# Editing a minibinder against acyl carrier protein

The target is acyl carrier protein.

Target sequence: MNEAEILERIRAIFKENFAIEPERVTPDAHLFEDLDLDSIDAVDLAIKLQEMTGRRIKPEEFKSVRTVGDVIGAVESLLAAQG

Starting binder sequence: PSRRKRELEREYRELLREFEGFLESFIDRYLGIGFFPRRRRARRRGEKVPELDRIAARFRKTHDWFMRNLNELEEEIAAA

Computed backbone of the complex, before any changes:
Amino acid sequence: MNEAEILERIRAIFKENFAIEPERVTPDAHLFEDLDLDSIDAVDLAIKLQEMTGRRIKPEEFKSVRTVGDVIGAVESLLAAQG
Amino acid sequence: PSRRKRELEREYRELLREFEGFLESFIDRYLGIGFFPRRRRARRRGEKVPELDRIAARFRKTHDWFMRNLNELEEEIAAA
């Protein structure tokens, strides 16, 4: 799965679960500052990403994720571990 | 690395593990009762739900404590 495919899956999660329109979900967008998510939304998102990849997100990654680009990187890392 | 830096790095790893446990415990306790979809719906509708708001406030307080302390240790490690 390439970066573009991952981004589209993330955009679907954001629209379906957080009512955030896809055009707001760009790699540079900050989860908390730009997309108005809070720390509980971050846990909610992590659950969705773990469902998508079948892998647990490491606490280091959870703590350090700030932007959609960081989320893409985390997903890429989890998918690489699968295979 | 110095003895001080190694000690700080050990403290950081231990605190990070506690943070992971906190997150896992929260998910374990609240996922099965539908906390997340209920909260998403309430927020989308602009509705106040005291039970959900109380849970969220407790989570935020503990989460912010962990983030503050982890960030402080990161700064100390960088300076050590």

All structures and effects of edits described here are computed predictions, not measurements.

## Step 1: E20D and E24N

On the binder's first helix, E20 and E24 both form salt bridges with target R56, and E20 also rests against target P59. The edited interface is predicted to be better than that of the starting design, our first parent.

D20 keeps both contacts with a shorter side chain, while N24 hydrogen-bonds to target R56 and lies against it. One acid and one neutral partner may suit this arginine, though the two edits cannot be judged separately. Both carry forward into the new parent.

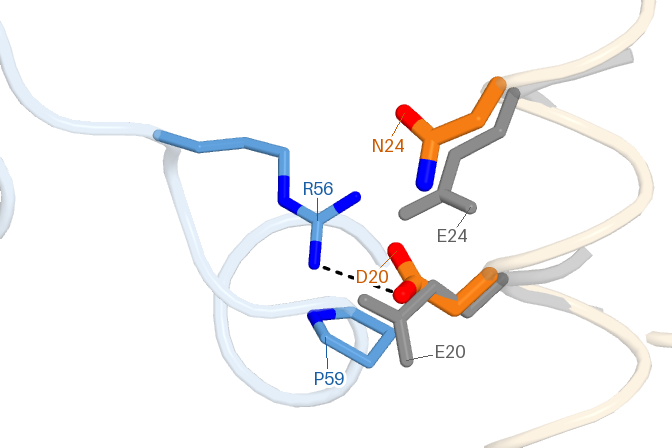
E20D and E24N beside target R56 and P59, with old side chains gray, new ones orange and target residues blue. Only one of the repeated predictions is pictured each time, with dashes for its possible hydrogen bonds; the text follows the consensus of the predictions, so the two can differ.

## Step 2: I27M

Binder I27, further along helix 1, sits against target V43 and I47. The I27M variant will presumably bind far more weakly than the parent.

Methionine reaches the same two residues, so the contacts do not explain the loss. Perhaps compact, branched isoleucine fits this hydrophobic patch better than a long, flexible chain. The parent keeps I27.

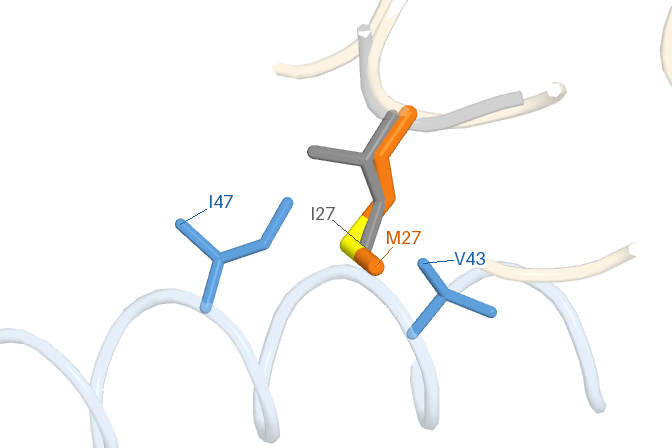
I27M beside target V43 and I47.

## Step 3: Y12Q, F59V and L70W

Binder Y12 on helix 1 grazes target K63. On helix 3, L70 leans on that lysine and F59 covers target S39, I40 and V43. This variant is predicted to bind far less tightly than the parent.

It cannot be placed reliably on the target, so its contacts are unknown. Valine may leave a gap where the ring was, but the other edits could also be responsible. None is kept.

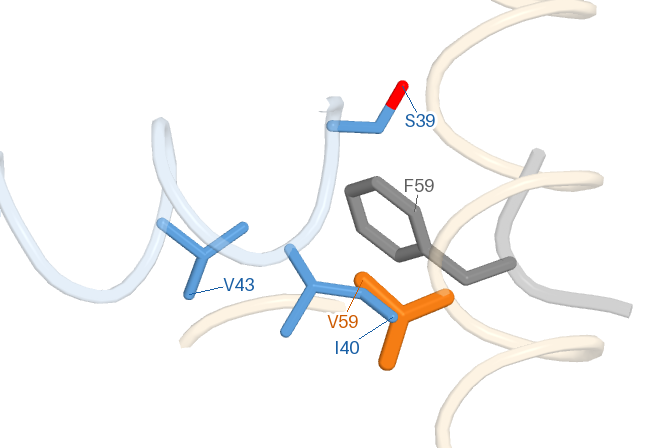
F59V with target S39, I40 and V43.

## Step 4: N24Q, R40P and F59R

Binder N24 hydrogen-bonds to target R56, and F59 lies over target S39, I40 and V43. On helix 2, R40 engages target N17 and F18 and pairs with D44, near the like-charged K48. For this variant, modelled binding is far weaker than the parent's.

No dependable bound arrangement emerges. Proline could disrupt helix 2, and arginine at 59 would bring charge to a largely hydrophobic patch. Either might suffice, and the parent stands.

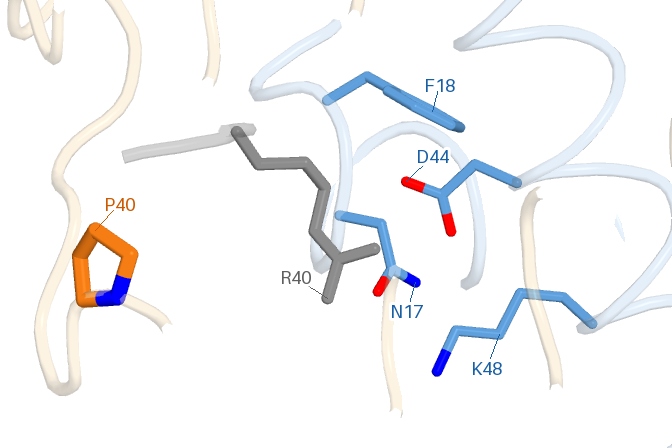
R40P, laid onto the parent's pose, with target N17, F18, D44 and K48.

## Step 5: Y12E and N71Y

Both binder positions meet target K63, Y12 only lightly and N71, on helix 3, through a hydrogen bond. The binder bearing these edits is expected to stick much worse than the parent.

E12 still just brushes the lysine, and Y71 finds no lasting partner, although binder L16 now reaches target K63. The lost hydrogen bond is a plausible cause, but removing the ring at 12 may matter too. Both edits are dropped.

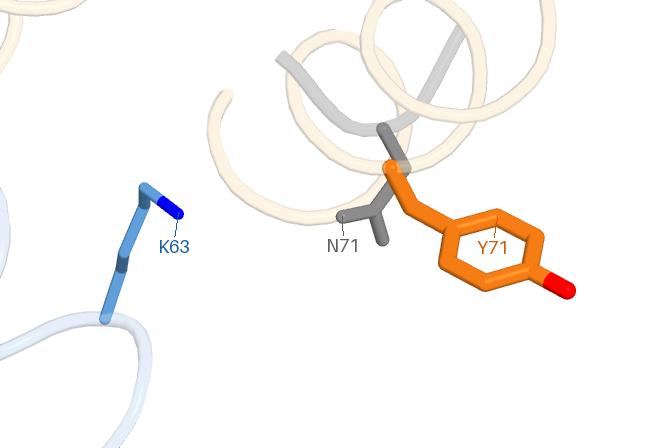
N71Y beside target K63.

## Step 6: L16F, F19I and F59Q

On binder helix 1, L16 touches target P59 and E60, and F19 meets target F62. Binder F59 covers target S39, I40 and V43. The predicted interface is far worse than the parent's.

The variant's position on the target is uncertain. This is the third poor result involving F59, which suggests that its ring matters, although other edits accompany it every time. The parent is unchanged.

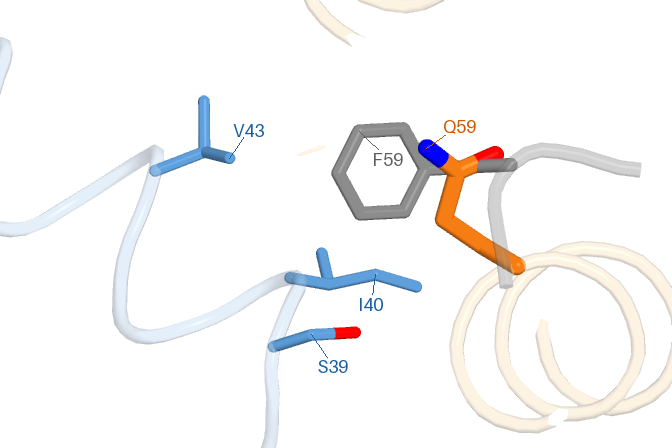
F59Q with target S39, I40 and V43.

## Step 7: I27W, R39H and R40Y

Binder I27 contacts target V43 and I47. On helix 2, R39 pairs with target D38 and D41 and touches I40, while binder R40 engages target N17, F18 and D44. The variant is expected to show much weaker binding than the parent.

There is no trustworthy pose to inspect. Tryptophan may crowd the hydrophobic patch, and losing two arginines probably reduces attraction to this acidic surface. All three edits are set aside.

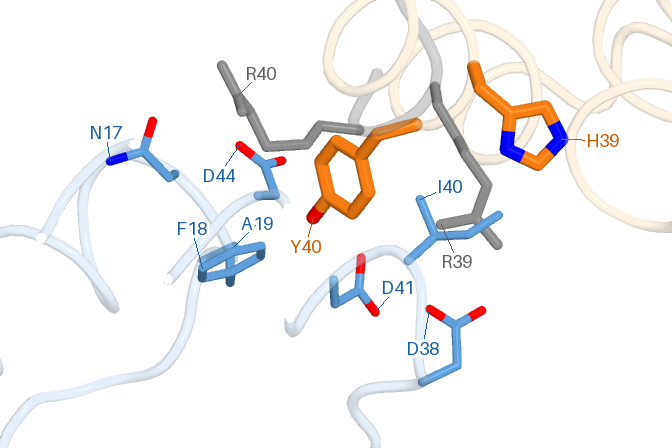
R40Y and R39H, laid onto the parent's pose, with target N17, F18, A19, D38, I40, D41 and D44.

## Step 8: L23I

Binder L23, on helix 1, rests on target F62. The L23I variant is predicted to bind about as tightly as the parent.

Isoleucine keeps that contact and adds target V43, while binder R40 loses its hydrogen bond to the backbone of target N17. These changes may offset each other, or both may be minor. L23 stays.

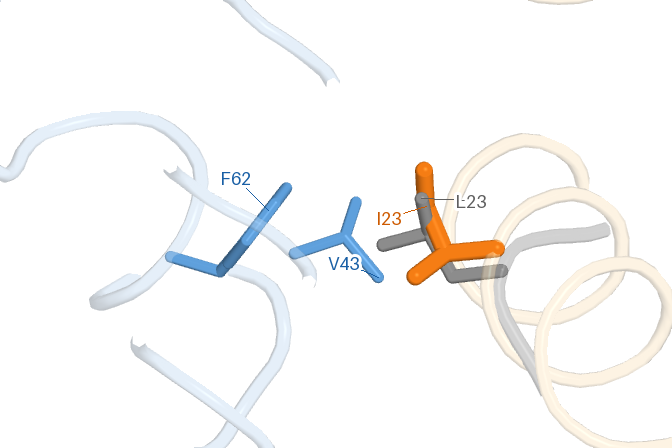
L23I with target V43 and F62.

## Step 9: L31F and F36L

Binder L31 on helix 1 touches target I47, and F36 on helix 2 spans target I40, V43, D44 and I47. This variant's computed binding is far weaker than the parent's.

F31 makes no consistent contact, and L36 retains only target D44. Nearby, binder R40 loses contacts with target F18 and the N17 backbone, and binder R43 loses its salt bridge to target D38. Uncovering the hydrophobic patch probably loosens helix 2, though neither edit is tested alone. Neither is kept.

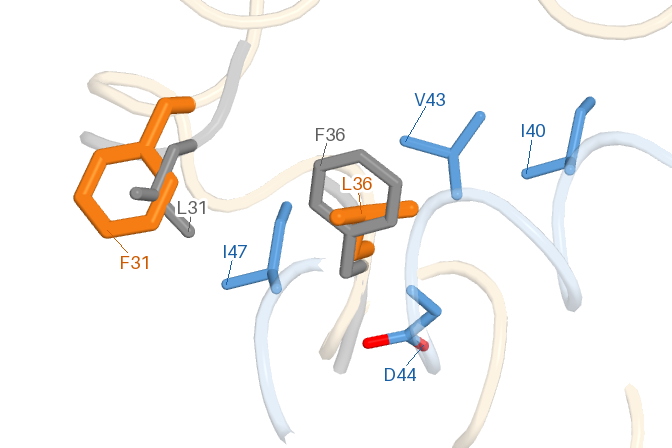
F36L and L31F with target I40, V43, D44 and I47.

## Step 10: R39Y

Binder R39 forms salt bridges with target D38 and D41 and lies against I40. The binder bearing R39Y is predicted to stick better than the parent.

Tyrosine hydrogen-bonds to target D38 and presses against both D38 and I40. Binder R43 also settles against target D38, and binder R44 against target A19. A ring with a polar tip seems to fit closely enough here to repay the lost salt bridges. R39Y joins the parent.

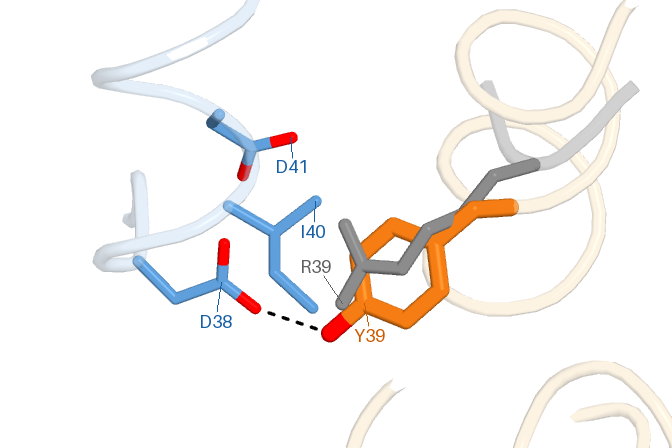
R39Y with target D38, I40 and D41.

## Step 11: L16M, N24Q and G32P

Binder L16 touches target P59 and E60, N24 hydrogen-bonds to target R56, and G32 sits in a loop with no stable target contact. The modelled interface is better than the parent's.

M16 keeps the same partners, and Q24 both hydrogen-bonds to target R56 and lies along it. P32 still has no regular partner but might stiffen the loop. The gain cannot be assigned to one edit, and all three carry forward.

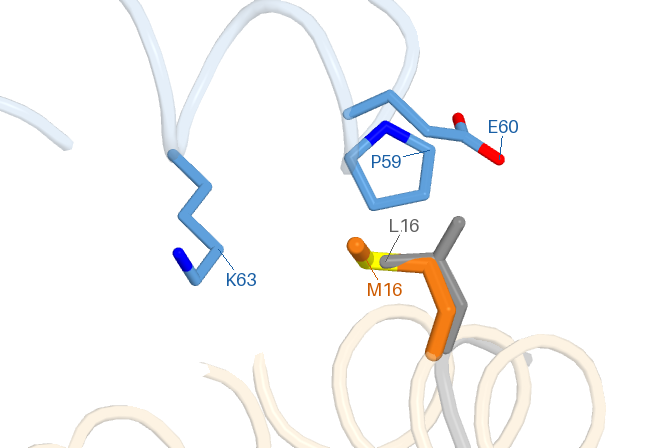
L16M with target P59, E60 and K63.

## Step 12: F35Y and N71D

Binder F35, on helix 2, leans on target I40, and N71 hydrogen-bonds to target K63. The variant is expected to show binding on par with the parent.

Y35 only skims target I40, while D71 forms a salt bridge with the lysine. The added charge pair may balance the poorer packing. Neither edit is adopted.

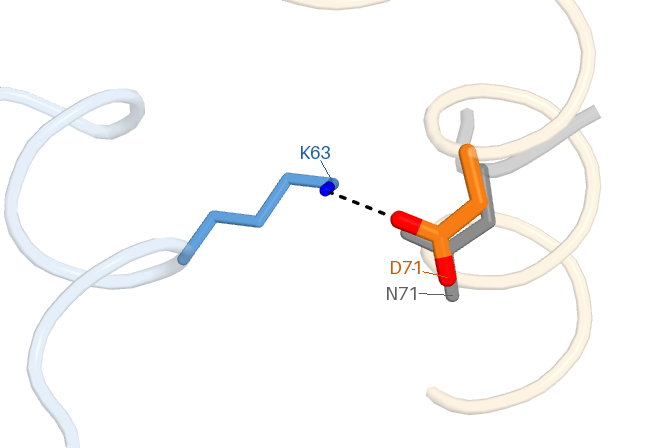
N71D beside target K63.

## Step 13: D20N, F35M and Y39F

Binder D20 pairs with target R56 and touches P59. Binder F35 and Y39 both meet target I40, and the tyrosine hydrogen-bonds to target D38. This variant is predicted to bind much less tightly than the parent.

N20 loses the salt bridge, M35 has no persistent contact, and F39 keeps only target I40. Binder Q24 and R43 also lose packing against target R56 and D38, respectively. Each edit looks conservative, but their small losses probably add up. The parent stands.

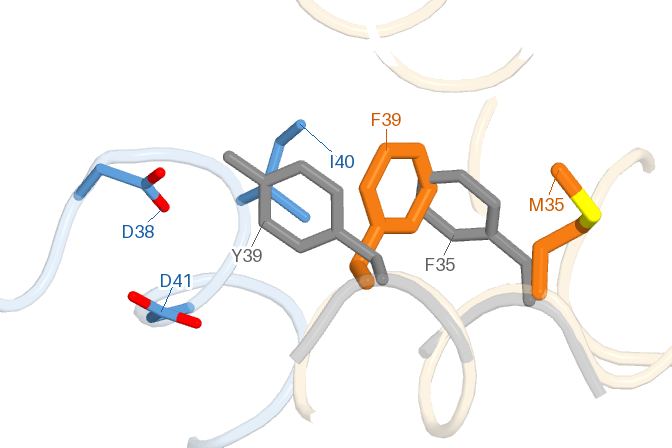
Y39F and F35M with target D38, I40 and D41.

## Step 14: L31E, E47V and D64N

Binder L31 contacts target I47, whereas binder E47 in a loop and D64 on helix 3 have no regular target partners. For this variant, computed binding is about level with the parent's.

E31 still touches target I47, despite the like charge of target E51 nearby, and the other two positions remain uninvolved. Glutamate's carbon stem may supply what packing position 31 needs. The edits are not retained.

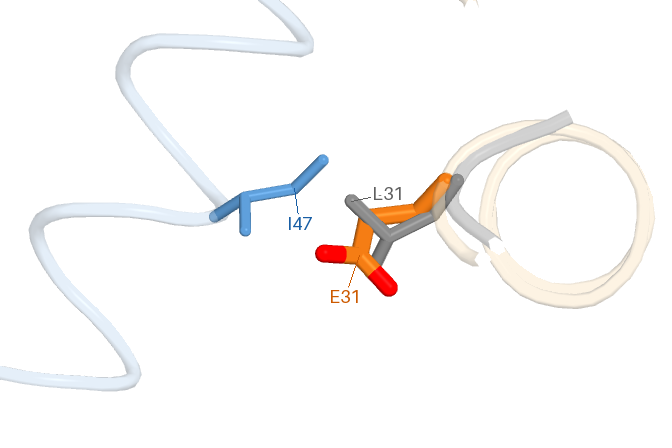
L31E beside target I47.

## Step 15: L31Q, H63L and M67F

Binder L31 meets target I47, while on helix 3, H63 rests on target S39 and M67 on target K63. The binder bearing these edits is expected to stick about as well as the parent.

Q31 and F67 keep their partners, and L63 grazes target S39 and F62. Binder F19 gains target P59, and binder F26 and A56 reach target I40. Extra contacts evidently need not improve the prediction, and the parent stays.

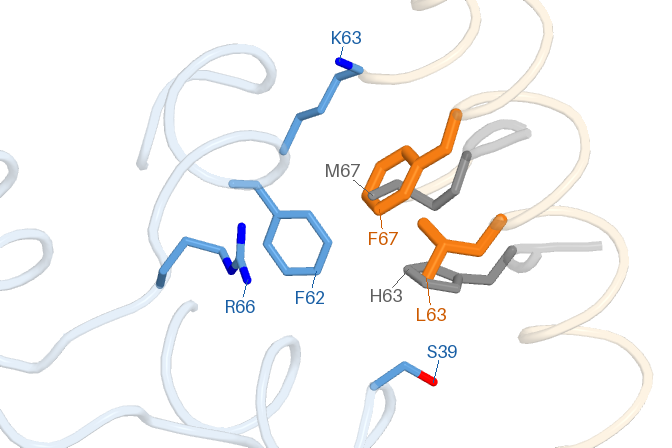
M67F and H63L with target S39, F62, K63 and R66.

## Step 16: L31K and Y39R

Binder L31 touches target I47, and Y39 lies on target D38 and I40, hydrogen-bonding to the aspartate. The predicted interface is roughly equal to the parent's.

K31 keeps its contact and adds a salt bridge to target E51. R39 regains its bridges to target D38 and D41, while binder R43 loses packing on that D38. Since tyrosine outperforms arginine in step 10, K31 may be compensating here. Neither edit carries forward.

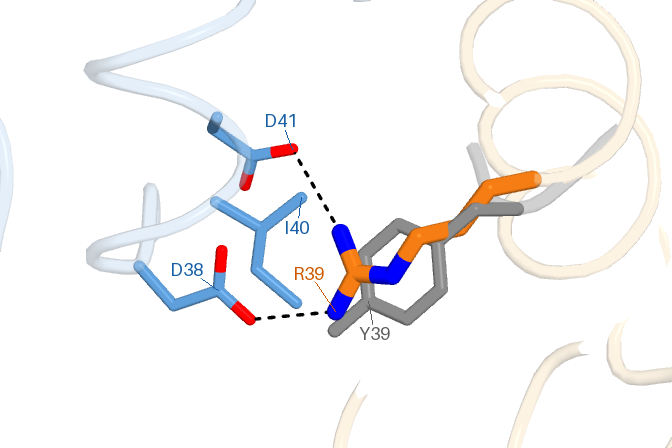
Y39R with target D38, I40 and D41.

## Step 17: F59Y

Binder F59, over target S39, I40 and V43, now changes alone. The F59Y variant will presumably bind on par with the parent.

Tyrosine touches the same residues. Set beside the variants containing valine, arginine or glutamine, this suggests that the ring is the useful feature and the hydroxyl is merely tolerated. F59 stays.

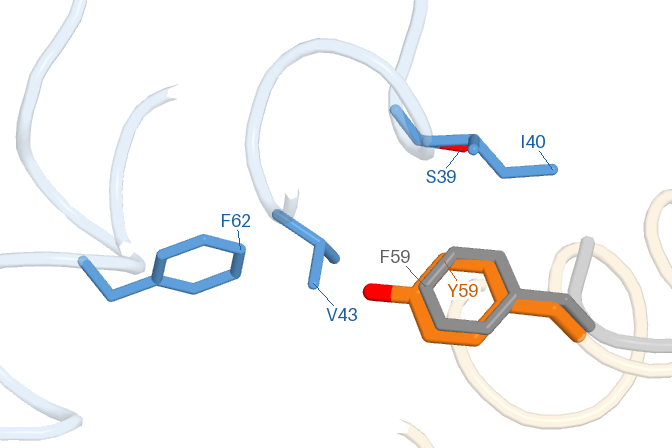
F59Y with target S39, I40, V43 and F62.

## Step 18: F19V, D20E and R43L

Binder F19 meets target F62, and D20 pairs with target R56. On helix 2, R43 bridges target D36, D38 and D41 and hydrogen-bonds to the D36 backbone. This variant is predicted to bind far less tightly than the parent.

V19 and E20 touch only target P59, and L43 scarcely reaches target D38. Binder Q24 and Y39 lose some packing too. Leaving the acidic cluster without this arginine is probably costly, as is losing the ring contact. E20 does pair with target R56 in the starting design, so its failure here may depend on its neighbours. The edits are dropped.

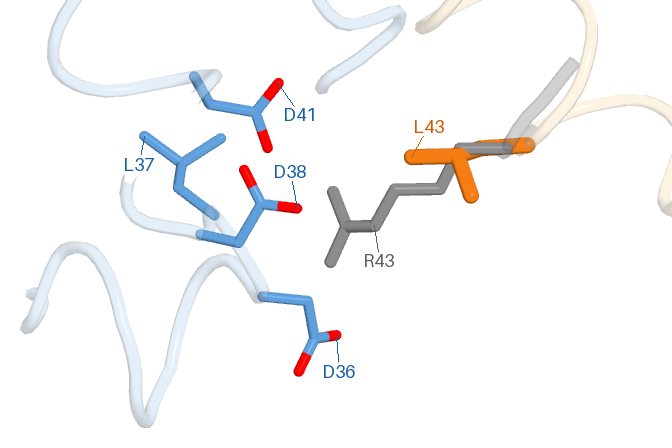
R43L with target D36, L37, D38 and D41.

## The best design and what the target favors

The best design carries L16M, E20D, E24Q (by way of N24), G32P and R39Y. It is predicted to bind far better than the start, with a confidently modelled interface.

Final binder sequence: PSRRKRELEREYRELMREFDGFLQSFIDRYLPIGFFPRYRRARRRGEKVPELDRIAARFRKTHDWFMRNLNELEEEIAAA

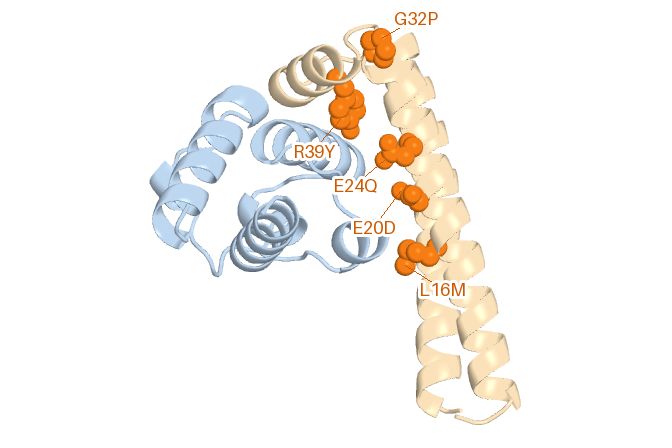
The whole final complex, with the target pale blue, the binder pale orange and side chains that differ from the start as orange spheres.

The predictions favor hydrophobic cover for target I40, V43 and I47: isoleucine at binder position 27, phenylalanine at 36, and aromatic rings at 35 and 59. Target F62 is served by binder F19 and by leucine or isoleucine at 23.

Around this core, they favor matched polar partners. Binder R40 and R43 face the target's acidic stretch, with Y39 hydrogen-bonding to target D38. Target R56 suits aspartate at binder position 20 with an amide at 24, and target K63 accepts asparagine or aspartate at 71. Binder position 31 tolerates several flexible side chains, including either charge.

The clearest edit to avoid is I27M, which does badly alone. On the less direct evidence of combined edits, the predictions also disfavor removing the binder's rings at 12, 19, 35, 36 or 59, replacing its arginines at 40 or 43, and giving up its polar links to target D38, R56 and K63.